The binder covers a largely acidic surface on a bacterial polymerase beta nucleotidyltransferase domain-containing protein. This surface comprises a helix bearing exposed leucines, the loop after it, and the last strand and tail of the chain, with further helical residues alongside.

Target sequence: MQQSTIVHDLSTVSNRRRILDRELERCLNLLLEHGDPEKVILFGTLAHGTIHEWSDIDLVVVEETSLPFFRRLKRLRKLLRPRVAMDIVMYTPVEFERLCAERSFFQEEILAKGKTLYEREN

Starting antibody Fv: VH: QVQLVQSGAEVKKPGSSVKVSCKASGGNFATLTISWVRQAPGQGLEYLGYIRPKVDITRYNQKFKGRVTITADKSTSTAYMELSSLRSEDTAVYYCAREESEYLGQPYPSYWGQGTMVTVSS VL: DVVMTQSPLSLPVTLGQPASISCRSSQSLLKPSGPERLYWFQQRPGQSPRRLIYKVSNRVSGVPDRFSGSGSGTDFTLKISRVEAEDVGVYYCMQSTHFPRTFGQGTKLEIK

Here is the predicted structure of the unmutated complex.
Amino acid sequence: MQQSTIVHDLSTVSNRRRILDRELERCLNLLLEHGDPEKVILFGTLAHGTIHEWSDIDLVVVEETSLPFFRRLKRLRKLLRPRVAMDIVMYTPVEFERLCAERSFFQEEILAKGKTLYEREN
Amino acid sequence: QVQLVQSGAEVKKPGSSVKVSCKASGGNFATLTISWVRQAPGQGLEYLGYIRPKVDITRYNQKFKGRVTITADKSTSTAYMELSSLRSEDTAVYYCAREESEYLGQPYPSYWGQGTMVTVSS
Amino acid sequence: DVVMTQSPLSLPVTLGQPASISCRSSQSLLKPSGPERLYWFQQRPGQSPRRLIYKVSNRVSGVPDRFSGSGSGTDFTLKISRVEAEDVGVYYCMQSTHFPRTFGQGTKLEIK
């Protein structure tokens, strides 16, 4: 019977949760300090799913920028230097609104299931 | 944790100006949004505008545009609201507040200063 | 500007009884994404306002679960399931979906 594996898995998940929470806070503070985000949304398994030892961080950053799409990712990864597996993408407010209106992934996984980590007051 | 401490009460003559200070302690002042709200005696709350110190962006309620100036000094973690051409109708308690919708997926605490009474009388 | 209209403006309540405060906006507060930016504040006598409910229905940490918010679009409600003596004060709704932020007139809750 794999009872020791079950106990180990629960302990491993608890440790993974702490690591992810700490990394999330670190990244959000860097985004706020060095950027000007309007909104930051956590999506994927950390937002709504069961945490496991290999869980990633999935972020959408909504921020006005003149940078072309590919340079946004480079800037974000250089800024954050992620310590865990991370998918991060930046959209301008206009791009984000368009995607939310047009794409089922954005409607379902980001708007419906996502967790807003930061939103600037109007 | 975060505290907003305002300057003391003022008595002013019509036609003059008043400048109220709001010193923030705790948190990262540069990333805050500092809002200003007033409350005339026995009346409700009225929004004046905000400043985002990091990017030095202000936005004013159009009702007060031309008379209100909101500034910040990052080196002292202090925001200021100046109201010019004072009238008796400007007699009110003036509050500064830090408000954001969410931070790390949690309800963000609303921090309000203690208020500054400004009395405009001849 | 979006006009926020509260009712009632005066709300005498017997201790332990429920209370309900209505807030209506002159324009829809619906956003393209996310919940409406509709908030409820409490101002106790002699104090600064404090936020109770953010984004329609979410209680701020430390706010008792007897407080609840609901609504959508233009119609919103704050409920207190069992009023306690410490609940005395003025309650304001505020919207920030549209700039400038605007407040309702306030509802004075008192124990009768």

All structures and outcomes here are computed predictions, and none has been tested by experiment. Numbering runs sequentially along each chain; binder residues are marked VH or VL, and unmarked residues belong to the target.

At the start, CDR-H3 pairs its backbone with the target's last strand while VH Tyr103 and VH Leu104 rest against the helix. In CDR-H2, VH Arg52 forms a salt bridge with Asp36. VL surrounds Glu119 with basic side chains and hydrogen-bonds to the tail. Each round is compared with the baseline, the best design so far.

## Round 1

VH E102D, VH G105Y and VL T97R together come out far behind in the prediction. Beforehand, VH Glu102 lies against Thr116, VH Gly105 grazes the same strand, and VL Thr97 hydrogen-bonds through its backbone to Asn122. The variant has no reliable placement, so contacts cannot explain the loss.

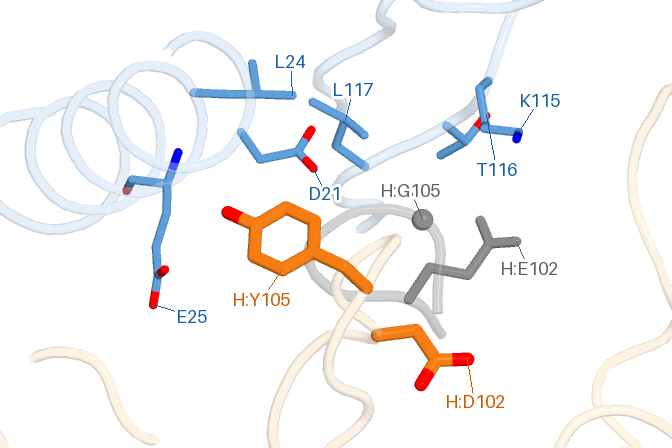
VH E102D and G105Y near Glu25, Thr116 and Leu117, with old side chains gray, new ones orange and target residues blue. Throughout, dashed lines are the polar contacts of just the one model drawn; the text counts only contacts that most of the models share.

## Round 2

Combining VH L104N and G105T with VL R37Y is predicted to weaken binding. The swaps remove the leucine that meets Glu25 and Leu28 and the arginine that pairs with Glu119. Losing hydrophobic packing or charge pairing could each matter, but the new complex is too uncertain to interpret.

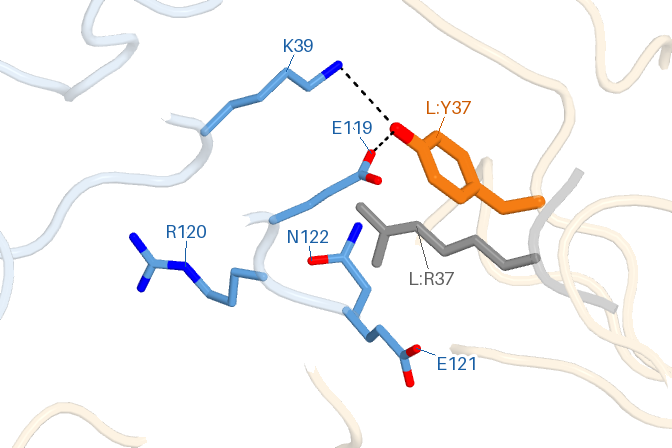
VL R37Y beside Glu119, Arg120 and Glu121.

## Round 3

With VH S101Q in CDR-H3, the design is more likely to bind, by the model. The serine shares a backbone hydrogen bond with Glu119 and also bonds to Glu121, whereas glutamine only brushes these residues and Tyr118. These sparser contacts do not explain the gain. The swap enters the baseline.

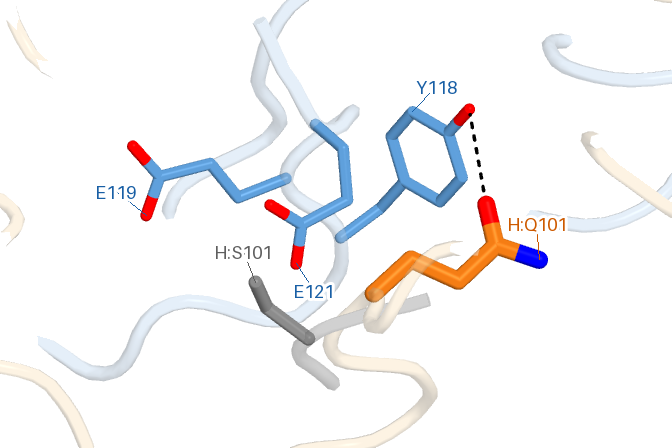
VH S101Q with Tyr118, Glu119 and Glu121.

## Round 4

VH Q101E is predicted to weaken binding greatly. Where the neutral amide makes only light contact, the glutamate presses against Glu119 and Glu121. The two side chains are similar in shape, so repulsion between carboxylates is a plausible cause in this setting. The baseline keeps glutamine.

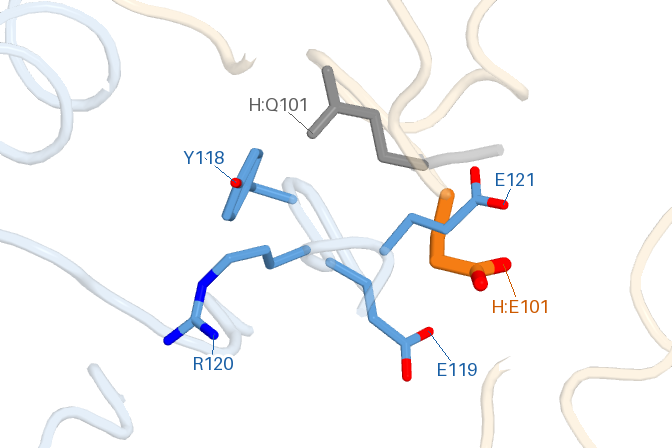
VH Q101E next to Glu119, Arg120 and Glu121.

## Round 5

VH E100D, VL G34A and VL S96T leave the prediction about level. VL Thr96 hydrogen-bonds to Glu121 and Asn122, which the baseline's serine only skims, while the other two positions remain marginal. The added bonds bring no net benefit in this combination, and the swaps are dropped.

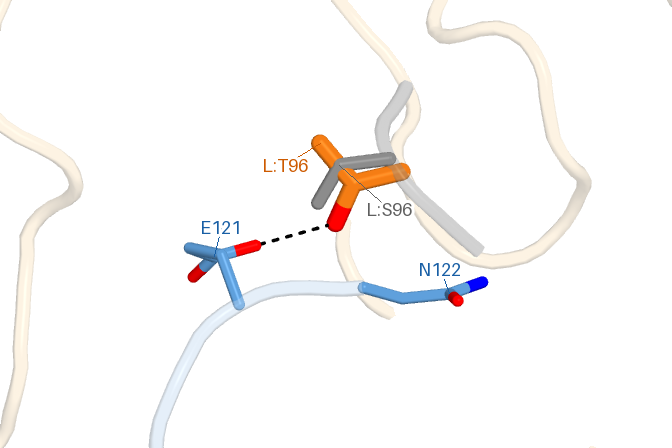
VL S96T with Glu121 and Asn122.

## Round 6

On its own, VH G105Y comes out far behind in the prediction. The glycine's backbone bonds to that of Thr116, but tyrosine finds no lasting partner, and VH Glu102 loses its backbone bond to Glu119. The ring seems to disturb how this version of CDR-H3 lies along the strand.

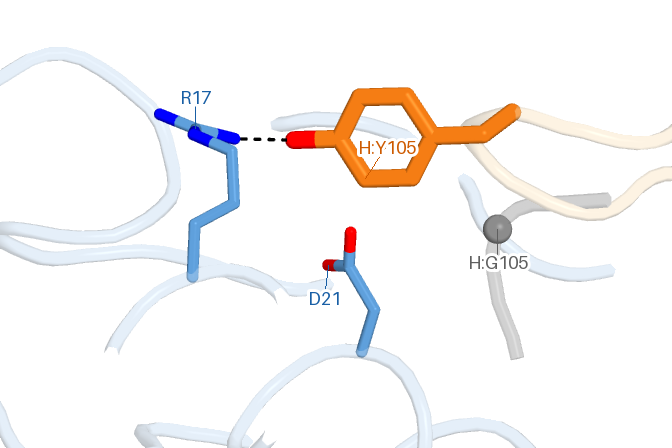
VH G105Y near Arg17 and Asp21, with the old binder laid onto the new pose.

## Round 7

The VH swaps R52Y, E102S and L104I make binding much less likely, by the model. The old residues supply the salt bridge to Asp36, packing against Thr116 and the helix, and backbone bonds to the strand. No dependable pose emerges afterward, and the loss cannot be assigned to one swap.

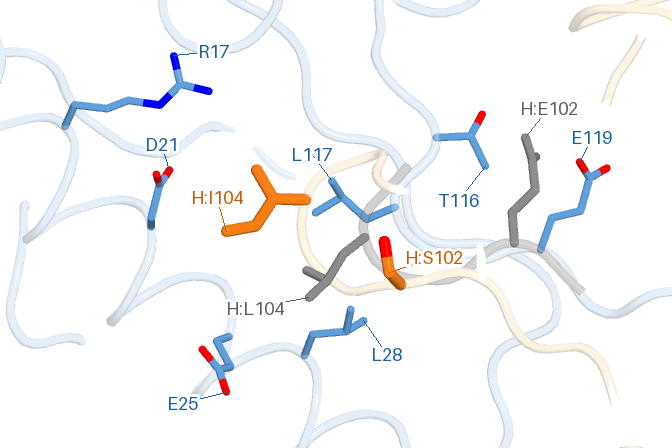
VH L104I and E102S among Glu25, Leu28, Thr116, Leu117 and Glu119.

## Round 8

VH Q101E and E102I, joined by VL S33D, are predicted to strengthen binding. In CDR-L1, VL Asp33 keeps the serine's backbone bond to Lys39 and adds a salt bridge to it. VH Ile102 preserves the contacts with Thr116 and the Glu119 backbone while removing a negative charge near Glu119.

VH Glu101, costly alone, now only grazes the strand, perhaps tolerated because its neighbor is no longer acidic. No single swap can be credited, and all three join the baseline.

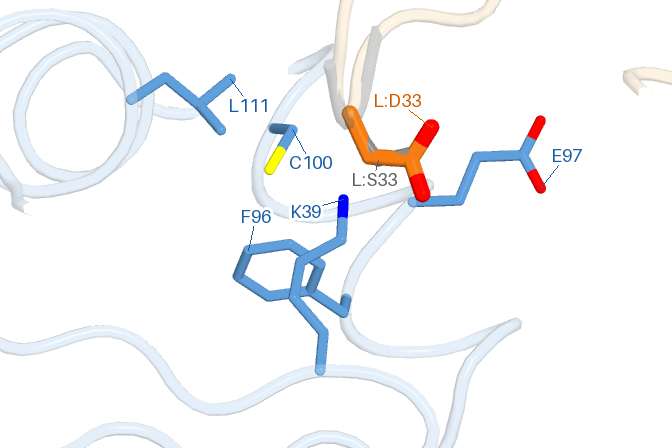
VL S33D with Lys39, Phe96, Glu97 and Cys100.

## Round 9

A design carrying VH Y50T, VH G105A and VL F99L falls far behind in the prediction. VL Leu99 still meets Asn122 as the phenylalanine does, but VH Thr50 loses the tyrosine's contact there, and VH Ala105 lacks the glycine's backbone bond to Leu117. Either loss could contribute.

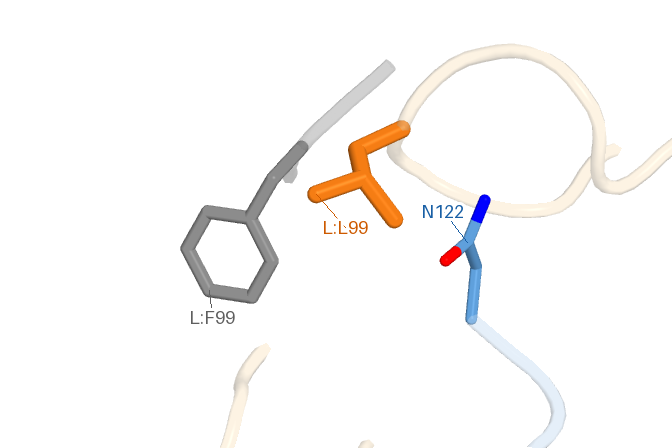
VL F99L beside Asn122.

## Round 10

Applied to the current baseline, VH G105Y is predicted to weaken binding. The backbone bond to Leu117 gives way to a glancing contact with Asp21, and the binder shifts, losing packing at Asp36 and Thr116. New hydrogen bonds from VH Lys54 apparently do not compensate.

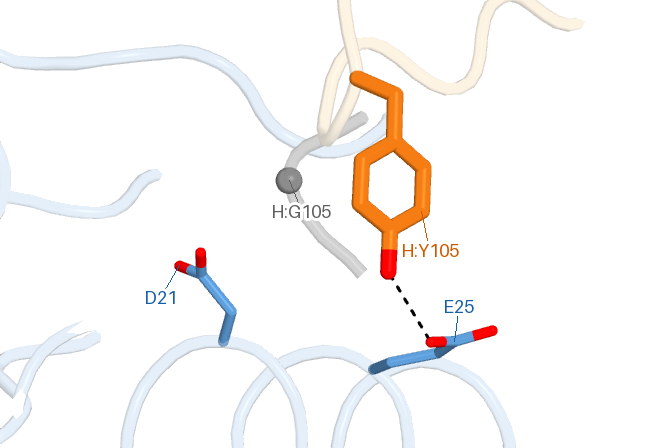
VH G105Y near Asp21 and Glu25, with the old binder superimposed on the new pose.

## Round 11

When VH V55T and I57E accompany VH G105Y, the design is less likely to bind, by the model. VH position 55 stays peripheral, while VH Glu57 gives up the isoleucine's contact with Asp36, possibly through charge repulsion. CDR-H3 also loses backbone bonds to Leu117 and Glu119.

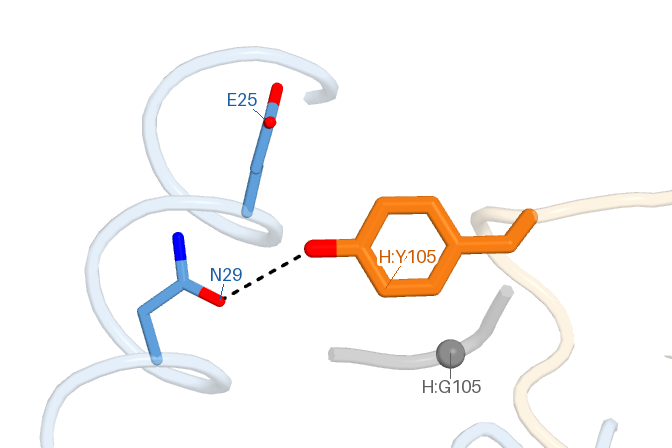
VH G105Y with Glu25 and Asn29, the old binder overlaid on the new pose.

## Round 12

VH Y103M comes out behind in the prediction. Methionine still covers Leu28 and Leu32 and also reaches Tyr118, but the tyrosine's hydrogen bond to Asn29 is gone. This stretch of helix may prefer a side chain that combines a flat hydrophobic face with a polar tip.

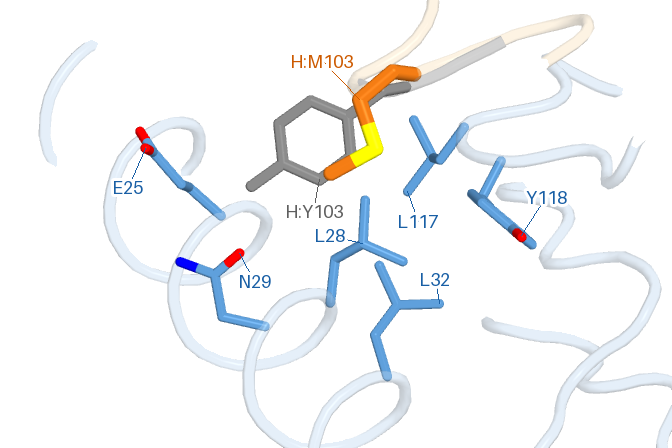
VH Y103M with Leu28, Asn29, Leu32 and Tyr118.

## Round 13

Together, VH E99Y, VH I102E and VL R101L are predicted to weaken binding sharply. In the baseline these positions touch Glu121, the last strand and the Asn122 backbone, respectively. Restoring an acid beside VH Glu101 and removing an arginine may suit this acidic surface poorly, although there is no trustworthy pose to confirm it.

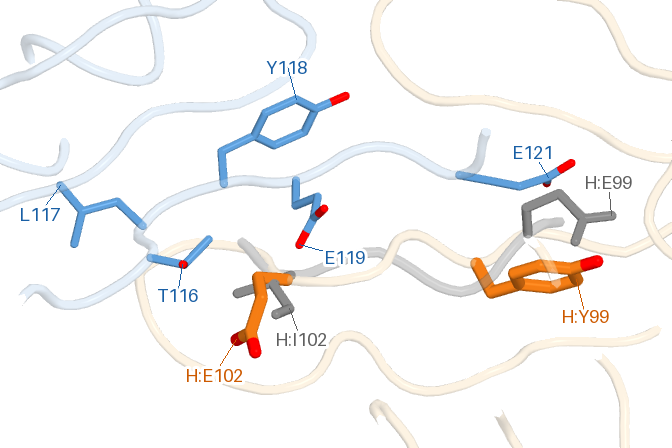
VH I102E and E99Y near Thr116, Glu119 and Glu121.

## Round 14

The aromatic swaps VL D33Y, R37Y and Y39W make binding less likely, by the model. VL Tyr33 trades the Lys39 salt bridge for contacts around Gln107 and Leu111. VL Tyr37 hydrogen-bonds to Glu119 in place of salt bridges to Glu119 and Glu121, and VL Trp39 touches Glu121 without the former hydrogen bond. Aromatic packing seems a poor substitute for this polar network.

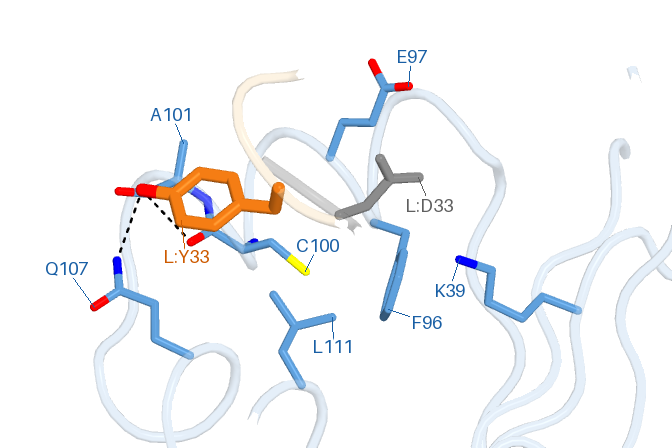
VL D33Y with Lys39, Cys100, Gln107 and Leu111.

## Round 15

VH I102G lands far behind in the prediction. Isoleucine lies against Thr116 and pairs its backbone with Glu119, whereas glycine does neither and merely brushes Leu117. A branched side chain favors an extended backbone, so flexible glycine may loosen the loop as well as remove packing.

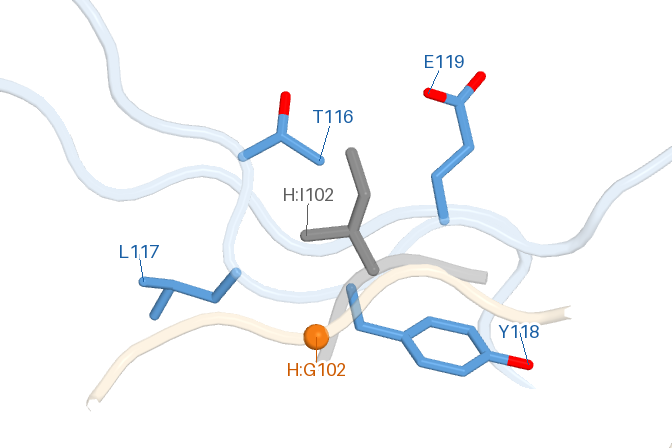
VH I102G alongside Thr116, Leu117, Tyr118 and Glu119.

## Round 16

VH R52Q is predicted to weaken binding substantially. Glutamine stays against Arg120 and relieves the closeness of two positive charges, but it loses both the salt bridge and the packing with Asp36. Because this swap stands alone, it suggests that pairing with Asp36 outweighs any repulsion from Arg120.

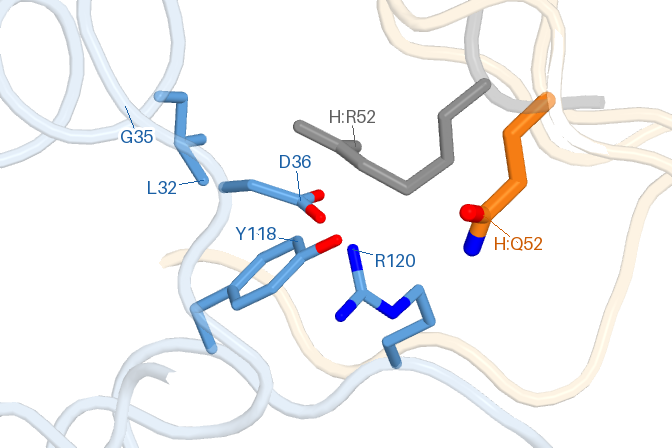
VH R52Q with Asp36 and Arg120.

## Round 17

VH P53F, VH G105Y and VL K31R come out ahead in the prediction. VL Arg31 forms a salt bridge with Glu119, despite nearby Lys39, where the baseline's lysine only skims Glu97. VH position 53 has no stable target contact before or after, and VH Tyr105 again forfeits the bond to Leu117. Elsewhere, VH Ala30 gains contact with Leu32 and VH Thr31 with Tyr118.

Since VH G105Y alone sets this same baseline back, its companions probably offset or accommodate it, though their shares cannot be separated. All three swaps are kept.

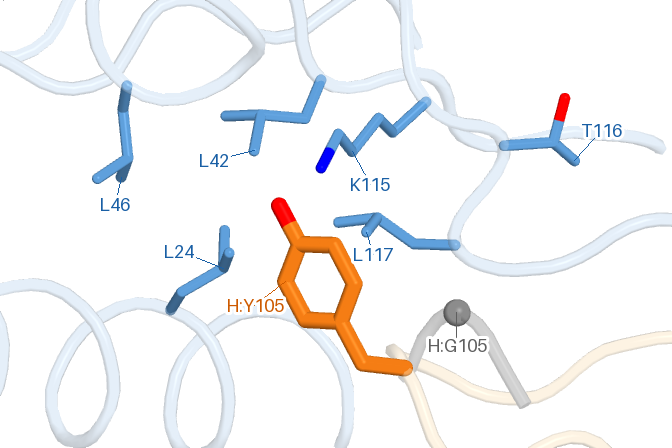
VH G105Y with Leu24, Lys115, Thr116 and Leu117.

## The resulting design

The round 17 design is the best overall and comes out far ahead of the start in the prediction, with a confidently modelled interface. It carries VH P53F, S101E (by way of glutamine), E102I and G105Y, together with VL K31R and S33D.

Final sequence: VH: QVQLVQSGAEVKKPGSSVKVSCKASGGNFATLTISWVRQAPGQGLEYLGYIRFKVDITRYNQKFKGRVTITADKSTSTAYMELSSLRSEDTAVYYCAREEEIYLYQPYPSYWGQGTMVTVSS VL: DVVMTQSPLSLPVTLGQPASISCRSSQSLLRPDGPERLYWFQQRPGQSPRRLIYKVSNRVSGVPDRFSGSGSGTDFTLKISRVEAEDVGVYYCMQSTHFPRTFGQGTKLEIK

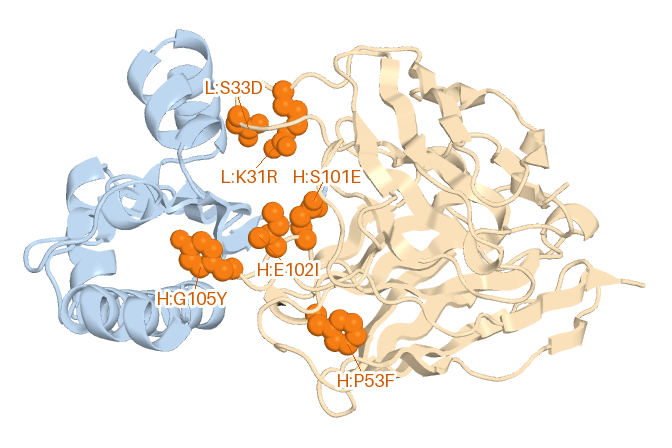
The whole final complex, with the target pale blue, the binder pale orange and side chains that differ from the start as orange spheres.

The predictions favor a binder that matches this target's charges locally. The clearest case is VH Arg52 opposite Asp36, with VH Lys54 nearby bonding to the backbone at the helix end. VL Arg31, VL Arg37 and VL Lys55 converge on Glu119, while VL Asp33 answers Lys39. The tail takes hydrogen bonds from VL Tyr39, VL Ser96, VL Thr97 and VL Arg101. Support for these VL positions comes from contacts and combined swaps only.

On the helix, the modelled interface relies on hydrophobic cover, with VH Leu104 against Leu24, Leu28 and the strand's Leu117, and CDR-H1 over Leu32. Single swaps favor isoleucine over glycine at VH 102 and tyrosine over methionine at VH 103, although neither residue is among the final design's main contacts.

The predictions discourage removing the salt-bridging arginines or trading the VL polar network for aromatic bulk. Glutamate at VH 101 and tyrosine at VH 105 are best avoided as isolated swaps, since each is predicted to weaken binding alone and comes out ahead only with particular partners.